Target, a tetratricopeptide repeat protein from Brachyspira: CNLGQYEEAIKDYNKTMELDHNESSDVYNNRGIAKYNLGQHEEAIKDYNKAIELNPNESAAYNNRGAAKKKLGQYEDALKDCKNALELCPNDKLFKENIKNIQNQYGLR

Starting binder, a three-helix minibinder of 83 residues: SEVAELGEEMEELEEELIEDLQDGDEERADRRKGRAFRRLRRRARRDADGGDEAEAEARVRRVRFAFMVLSARLGAPLPPEDD

Co-folded model of the target and the binder:
Amino acid sequence: CNLGQYEEAIKDYNKTMELDHNESSDVYNNRGIAKYNLGQHEEAIKDYNKAIELNPNESAAYNNRGAAKKKLGQYEDALKDCKNALELCPNDKLFKENIKNIQNQYGLR
Amino acid sequence: SEVAELGEEMEELEEELIEDLQDGDEERADRRKGRAFRRLRRRARRDADGGDEAEAEARVRRVRFAFMVLSARLGAPLPPEDD
């Protein structure tokens, strides 16, 4: 699940820069990542939704959607997304840490 | 390859950042991210070999994208580009 995740994401990015003929799950996930980093969290979620629709087993898209929801203060929904990511990839240490961080922020309320 | 090497660097960075966060030291995690971002962008420019500007830009764009992936995974902002 985690092995080579960055390498595969960079390869997908390279393909997107060469030709954009397909509307695949990876393309929408990468677009969501770009929007997230521009602070466009609601727009990023729309792209992550499409990525998940096209590939419901893409753990990165669930985690990334959770991160965007956290930025919007949607902690319960963010937690559901991060838990789904962890169910798909149980050995991902970052998903576990993300869940703990959301629980701490939500619990402080 | 360049992409595989970058991927390995990012995986190692992520594990170090997870350790920083488990220690509760967000400031150290942020400093580590920033140093790595600057270091890898500088390396990408050097590895473009002899000033092919298009190749240097492509390598730097891949580093930036790798850090965009990391920031999204962490739920954190992209490190400053102060290099």

Proteins of this family are built from pairs of helices stacked one after another. The binder sits against the target's first helices, around Y6, I10, Y13, I33 and Y36, and also reaches a later stretch from D92 to Q105. The site is mixed: greasy and aromatic patches lie among many asparagines, with acidic D92 and E97 close to basic K93.

Binder helices 1 and 3 do most of the work. In helix 1, V3, L6 and M10 pack along E7, I10 and Y6, while I18 covers K93 and L94. In helix 3, F65, M68 and A72 meet the Y13, I33 and Y36 region, and R73 reaches Q5, D92 and L94. The loop after helix 3 adds backbone hydrogen bonds to Y36.

Structures and binding effects alike are computed predictions here; nothing has been measured.

## R73F

The binder's R73, near the end of helix 3, makes a salt bridge with the target's D92, hydrogen-bonds to Q5 and packs on L94. Its backbone also hydrogen-bonds to N63 and N98. The swap puts a phenylalanine there. Does the R73F variant outperform the best design so far, which is still the starting one, at binding?

No, it is predicted to underperform by a wide margin, and R73 stays. The model cannot place the variant dependably, so there are no new contacts to read. The likely reason is charge: phenylalanine is large and aromatic but cannot pair with D92.

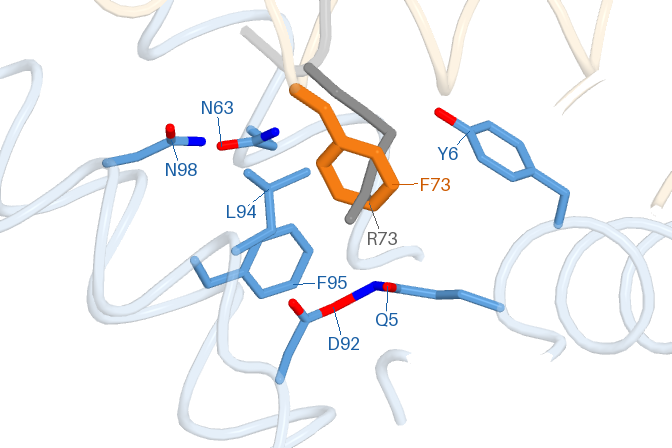
Close-up of R73F with the old side chain in gray, the new one in orange and the target's residues, including Q5, D92, L94 and N98, in blue. These views use one predicted model apiece and draw its polar contacts as dashes; the text goes by what most predictions agree on, which may be fewer bonds.

## A66E

A66 lies in helix 3 of the binder, where its small side chain packs on the target's I10. The swap brings in a longer, negatively charged glutamate. Pick the right word for the A66E variant's binding: stronger or weaker?

Weaker, by prediction, so A66 is kept. E66 holds no steady contact with the target. Nearby, L6 no longer packs on I10, M10 leaves Y6, and E11 loses its hydrogen bond to the backbone of G4. A bulkier, charged side chain probably fits poorly beside greasy I10.

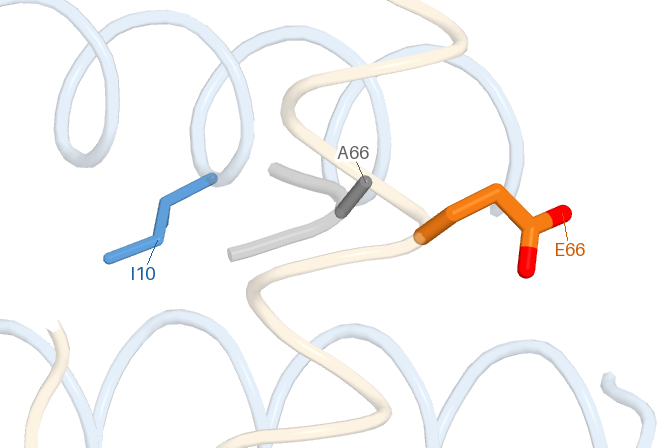
Close-up of A66E beside the target's I10.

## V69I with L74V

Two helix 3 residues change together. V69 packs on the target's Y6, and L74 packs on L94. One swap adds a carbon to a greasy side chain; the other removes one. Assess whether the variant is likely to gain or lose affinity for the target.

It is likely to gain affinity, according to the prediction, and both swaps are carried forward. I69 packs on Y6 and now on A9 as well, while V74 still packs on L94. F65 gives up its contact with A9. The extra greasy surface at 69 may help, but the swaps came as a pair, so neither can be credited alone.

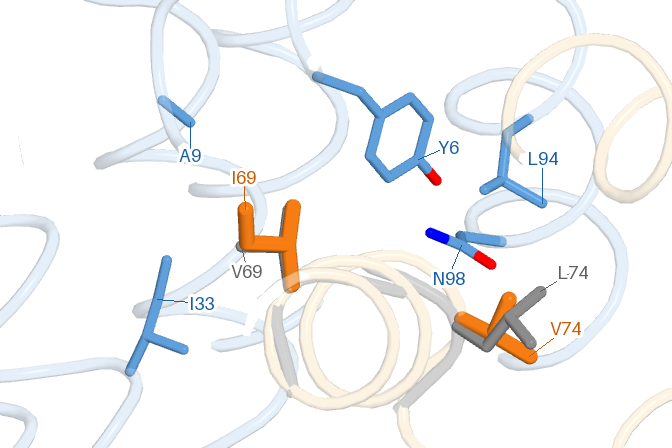
Close-up of V69I and L74V, with the target's Y6, A9 and L94 among the residues drawn.

## M68T with L70V

M68, in helix 3, packs on the target's I33, A34 and N37, and its backbone hydrogen-bonds to N37. L70 packs on Y6. The swaps trim both side chains and make position 68 more polar. Assume M68T and L70V were introduced. Is binding to the target predicted to drop?

Yes, it is predicted to drop, and steeply, so M68 and L70 remain. No trustworthy placement comes out of the model, which leaves the new contacts unknown. Losing greasy bulk at two positions is a plausible cause, though the pair does not show which loss matters more.

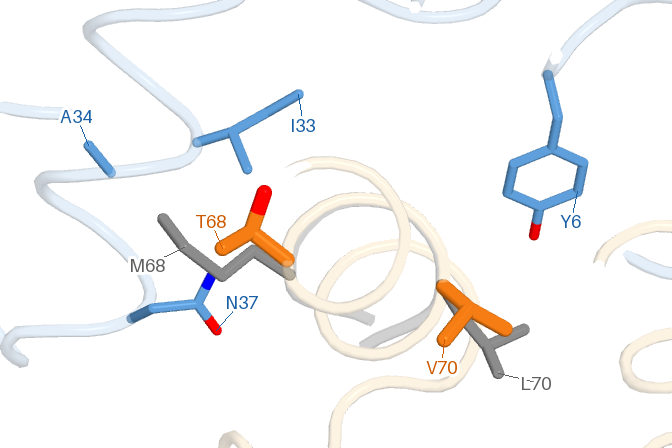
Close-up of M68T and L70V near the target's Y6, I33, A34 and N37.

## R62K

R62 sits at the start of the binder's helix 3 contacts, packing on the target's I10. Lysine keeps the positive charge but has a slimmer end. If the binder carried R62K, would its binding to the target get stronger?

Yes, it would be expected to get stronger, and K62 joins the best design so far. K62 packs on I10 just as R62 did. Elsewhere, the backbone of G75 hydrogen-bonds to Y36, while I69 no longer reaches A9. These modest shifts do not clearly explain the gain; what can be said is that the positive charge is kept.

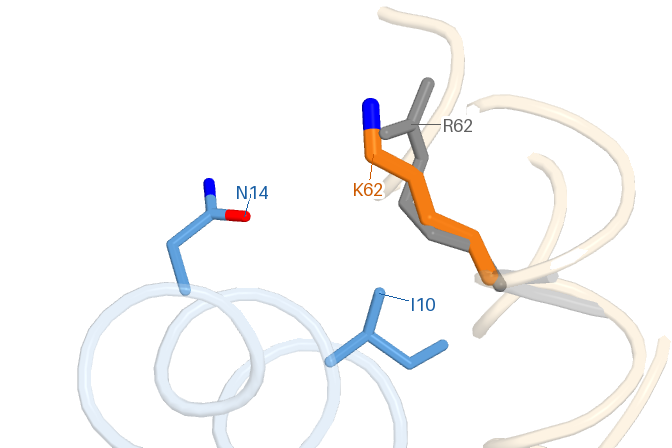
Close-up of R62K, with the target's I10 and N14 drawn.

## K62E

The same position changes again. K62 packs on the target's I10, and the swap reverses its charge from positive to negative. Rank K62E against the best design so far: which binds the target more strongly?

The best design so far is predicted to bind far more strongly, so K62 stays. On contacts alone this is surprising, because E62 still packs on I10 and gains both packing and a hydrogen bond with N14. The reversed charge is the plainest suspect, but the contacts themselves do not account for the size of the drop.

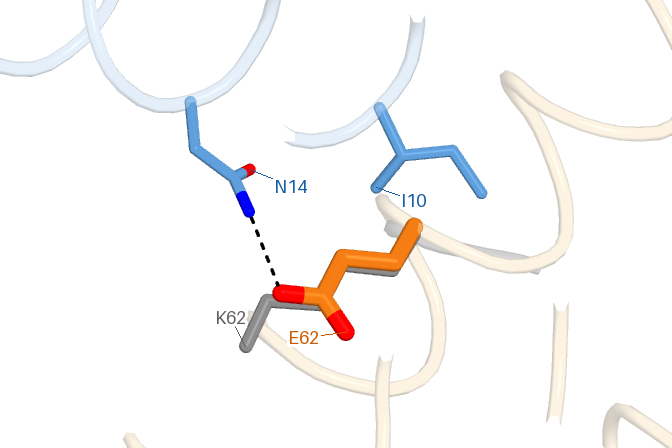
Close-up of K62E beside the target's I10 and N14.

## G75H

G75 is in the loop just after helix 3 and has no side chain to offer; its backbone hydrogen-bonds to the target's Y36. Histidine adds an aromatic ring that can also form hydrogen bonds. Does the G75H variant outperform the best design so far at binding?

No, the two are predicted to perform about alike, and G75 is kept. H75 hydrogen-bonds to N63, both side chain and backbone, and to N98, and it packs on A67 and N98. In exchange, the backbone bond to Y36 disappears. R73 also packs on Q5, and E14 no longer sits close to like-charged D92. The new polar contacts may simply offset what is lost.

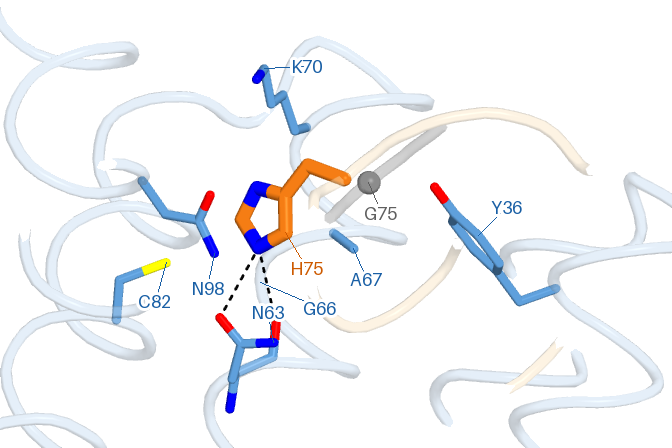
Close-up of G75H, with Y36, N63, A67 and N98 among the target residues drawn.

## A4R with E26A

A4, in helix 1, barely meets the target's E7. E26, in helix 2, hydrogen-bonds to N101. One swap adds a long, positive side chain and the other removes a negative one. Pick the right word for this variant's binding: stronger or weaker?

Weaker, by prediction, and neither swap is kept. R4 does pack on E7, a sensible partner for a positive charge. But A26 has no steady contact, and the backbone hydrogen bond from A76 to Y36 is gone. The lost hydrogen bonds may outweigh the added packing, though the pair does not reveal which swap is costly.

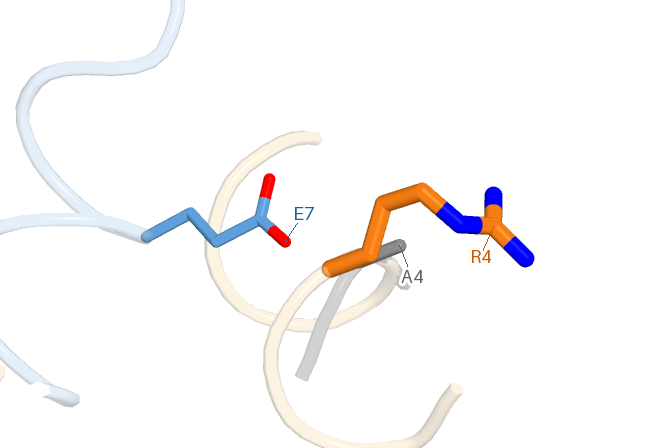
Close-up of A4R beside the target's E7.

## M10L with A66L

M10, in helix 1, packs on the target's Y6. A66, in helix 3, makes only slight contact with Y6 and I10. Both become leucine, a modest change at 10 and a clear increase in bulk at 66. Assess whether the variant is likely to gain or lose affinity for the target.

It is likely to lose affinity, and the predicted loss is large, so M10 and A66 stay. L10 still packs on Y6, L66 packs on both Y6 and I10, and E11 packs on Y6 too. Yet F65 trades I10 for A9, and the backbone bonds from G75 and A76 to Y36 both vanish. Extra bulk at 66 may disturb the fit elsewhere, but this pair alone cannot prove it.

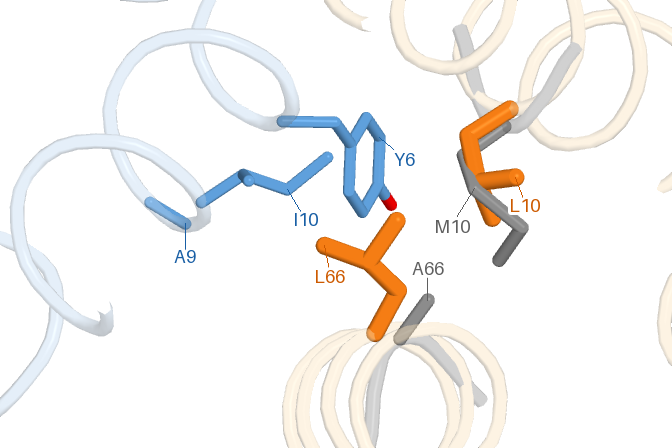
Close-up of M10L and A66L near the target's Y6, A9 and I10.

## E26R with F65L

E26, in helix 2, hydrogen-bonds to the target's N101. F65, in helix 3, packs on I10, Y13 and N30. One swap reverses a charge; the other replaces an aromatic ring with a smaller, non-aromatic side chain. Assume both were introduced. Is binding to the target predicted to drop?

Yes, it is predicted to drop sharply, so E26 and F65 are retained. The variant's position on the target is too uncertain for its contacts to be described. Loss of the ring that meets Y13 is one plausible cause, but the charge reversal came with it and could share the blame.

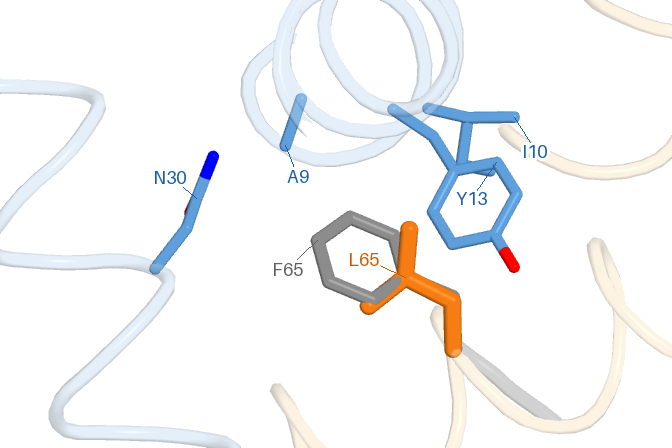
Close-up of F65L, with the variant laid onto the earlier design's pose near the target's A9, I10, Y13 and N30.

## Q22K with A76S

Q22, near the end of helix 1, packs on the target's E97. A76, in the loop after helix 3, hydrogen-bonds to Y36 through its backbone. One swap introduces a positive charge, the other a small hydroxyl group. If the binder carried both, would its binding to the target get stronger?

Yes, it would be expected to get stronger, and both swaps are carried forward. K22 still packs on E97, and the backbone of S76 keeps its bond to Y36. The hydrogen bond between E26 and N101 is lost. A positive charge beside acidic E97 is a likely help, although the paired swap at 76 prevents a firm assignment.

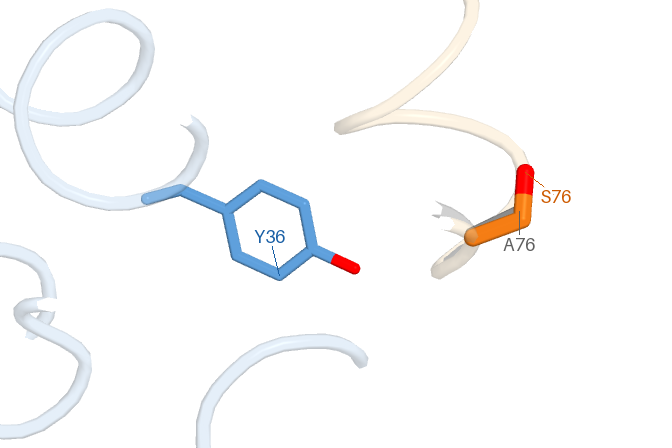
Close-up of A76S beside the target's Y36.

## A72L with R73G

A72, in helix 3, packs on the target's I33 and Y36. Its neighbor R73 keeps the salt bridge with D92, the hydrogen bond to Q5, the packing on L94 and the backbone bonds to N63 and N98. The swaps enlarge one side chain and remove the other altogether. Rank this variant against the best design so far: which binds the target more strongly?

The best design so far is predicted to bind much more strongly, so A72 and R73 stay. The model gives no reliable placement for the variant. Glycine has no side chain to pair with D92, which probably hurts; whether the added bulk at 72 also does harm cannot be separated out.

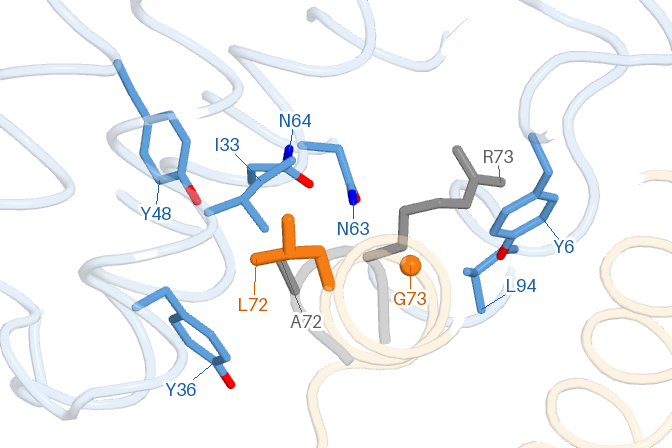
Close-up of A72L and R73G, with the variant laid onto the earlier design's pose and I33, Y36, N63 and L94 among the target residues drawn.

## E11A with M68L

E11, in helix 1, hydrogen-bonds through its side chain to the backbone of the target's G4. M68 packs on I33, A34 and N37, and its backbone bonds to N37. The swaps remove a polar, charged group and exchange one greasy side chain for another. Does this variant outperform the best design so far at binding?

No, it is predicted to underperform badly, and E11 and M68 are kept. A11 only grazes Y6. L68 packs on N37 alone, without I33, A34 or the backbone bond. A72 also leaves Y36, though the backbone of L78 picks up a bond to N37. Leucine's different shape may not fill methionine's place, but the loss at E11 could matter just as much.

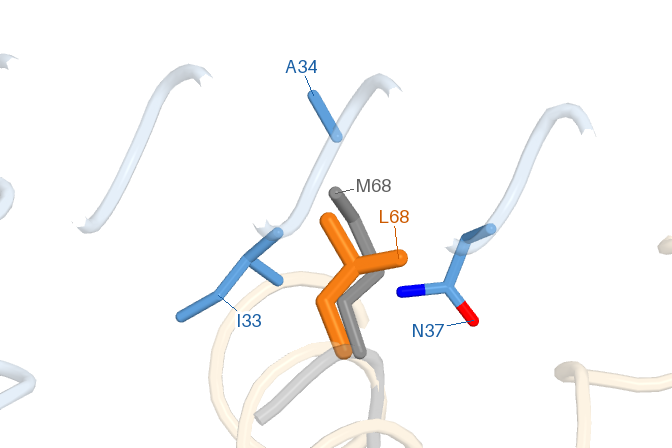
Close-up of M68L near the target's I33, A34 and N37.

## R73A with L78I

R73 holds the same contacts as before: D92, Q5, L94, and N63 and N98 through its backbone. L78, in the loop beyond helix 3, has only a slight contact with the target's N37. Here the arginine shrinks to alanine, while leucine becomes the similarly sized isoleucine. Pick the right word for this variant's binding: stronger or weaker?

Weaker, and by a large predicted margin, so neither swap is adopted. Once more the modelled placement is too unsure to interpret. Alanine cannot supply arginine's charge opposite D92, the likeliest reason, although L78I was present too.

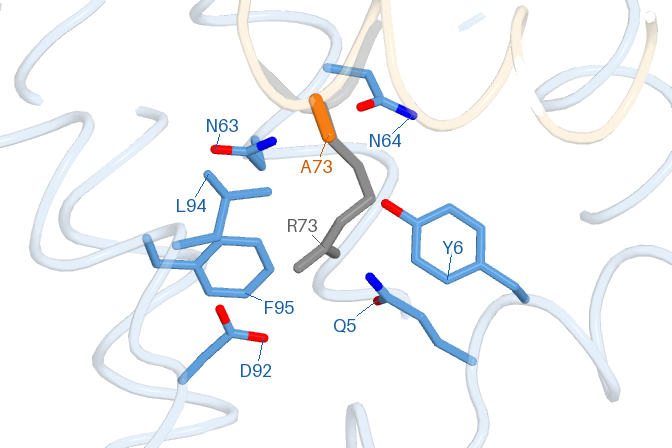
Close-up of R73A, with Q5, D92 and L94 among the target residues drawn.

## M10L with V74S

M10 packs on the target's Y6 from helix 1, and V74 packs on L94 from helix 3. The first swap stays greasy; the second turns a greasy side chain into a small polar one. Assess whether the variant is likely to gain or lose affinity for the target.

Likely neither: affinity is predicted to hold, and the best design so far is unchanged. L10 still packs on Y6, S74 still packs on L94, and the hydrogen bond from E26 to N101 returns. With the main contacts preserved, a level result makes sense. It also hints that M10L was not the main problem when it was paired with A66L.

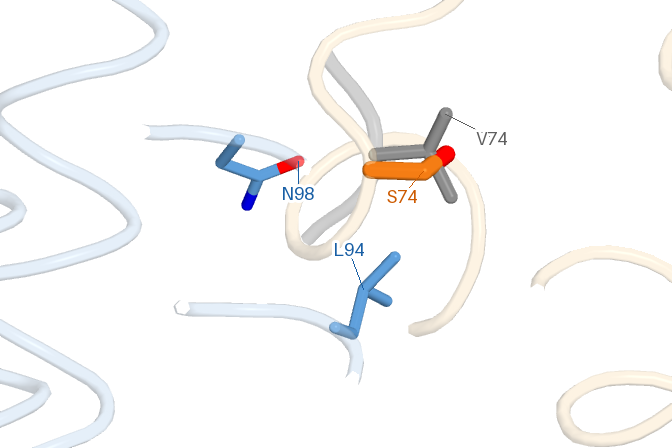
Close-up of V74S, with the target's L94 and N98 drawn.

## E26A with S71D

E26, in helix 2, now makes only slight contact with the target's N101 and Q105. S71, in helix 3, lightly meets Y36 and N37. The swaps remove one negative charge and place another. Assume both were introduced. Is binding to the target predicted to drop?

Yes, it is predicted to drop a great deal, so E26 and S71 remain. A26 has no steady contact, and D71 touches Y36 and N37 as lightly as the serine did. The backbone bonds from M68 to N37 and from S76 to Y36 are both lost. A new negative charge at 71 may suit this spot poorly, but the pair leaves that open.

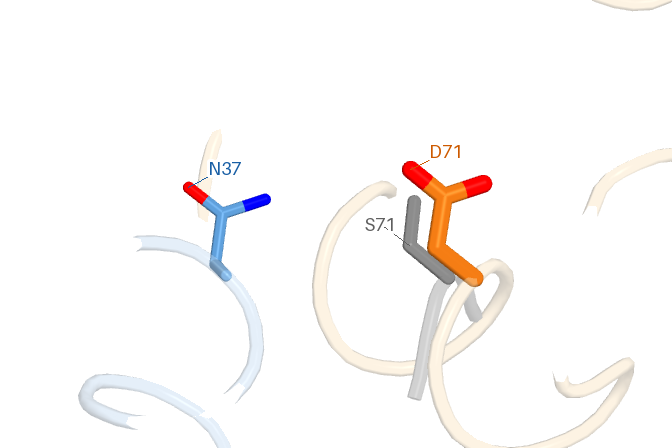
Close-up of S71D beside the target's N37.

## K62Y with R73I

K62 packs on the target's I10, and R73 still bridges to D92, bonds to Q5 and packs on L94, with its backbone bonded to N63 and N98. Both swaps remove a positive charge, leaving an aromatic residue at 62 and a greasy one at 73. If the binder carried both, would its binding to the target get stronger?

No, it would be expected to weaken severely instead, and neither swap is kept. The variant cannot be placed with confidence. Losing the positive charge opposite D92 is a likely cause, with the change at 62 possibly adding to it.

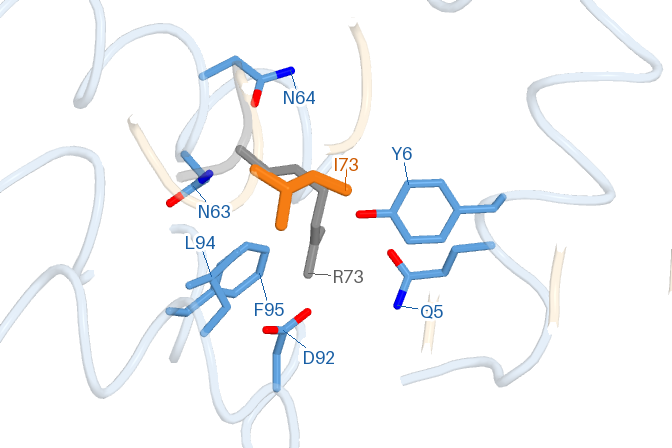
Close-up of R73I, with the variant laid onto the earlier design's pose and Q5, D92 and L94 among the target residues drawn.

## The overall best design

The best design overall carries V69I, L74V, R62K, Q22K and A76S, and is predicted to bind far better than the starting one. Its model keeps the R73 network and the greasy packing, and shows a salt bridge between the binder's E15 and the target's K93.

Final binder: SEVAELGEEMEELEEELIEDLKDGDEERADRRKGRAFRRLRRRARRDADGGDEAEAEARVRKVRFAFMILSARVGSPLPPEDD

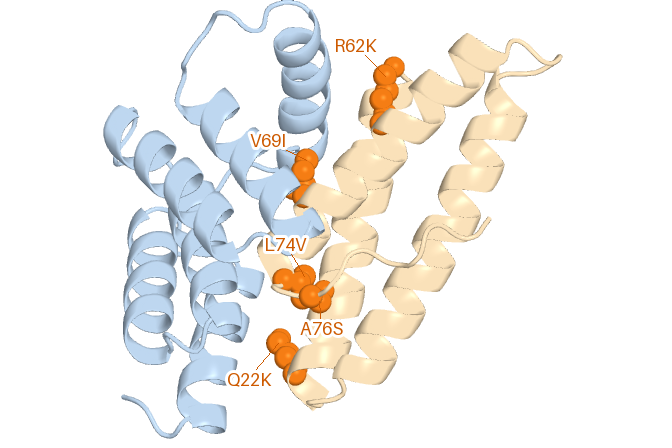
The whole final complex, with the target in pale blue, the binder in pale orange and the side chains that differ from the start as orange spheres.

## What this target wants from a binder

The predictions most clearly favor arginine at 73, facing D92, Q5 and L94. Phenylalanine alone is costly there, and glycine, alanine and isoleucine fare badly in pairs. Position 62 favors a positive charge, with lysine ahead of arginine and glutamate a poor choice.

Position 66 favors a small residue: glutamate hurts, and leucine probably does too. Around Y6, Y13 and I33, the predictions favor greasy side chains, with methionine at 68 and phenylalanine at 65 the safer choices, though their replacements were only tried in pairs. Isoleucine at 69 and lysine at 22, near E97, both belong to favorable pairs.

Some places look more forgiving. Position 75 accepts glycine or histidine, and leucine at 10 and serine at 74 are tolerated together. What to avoid is losing the charge at 73, reversing it at 62, or crowding 66. Adding a negative charge at 71 also looks risky, though that evidence is less certain.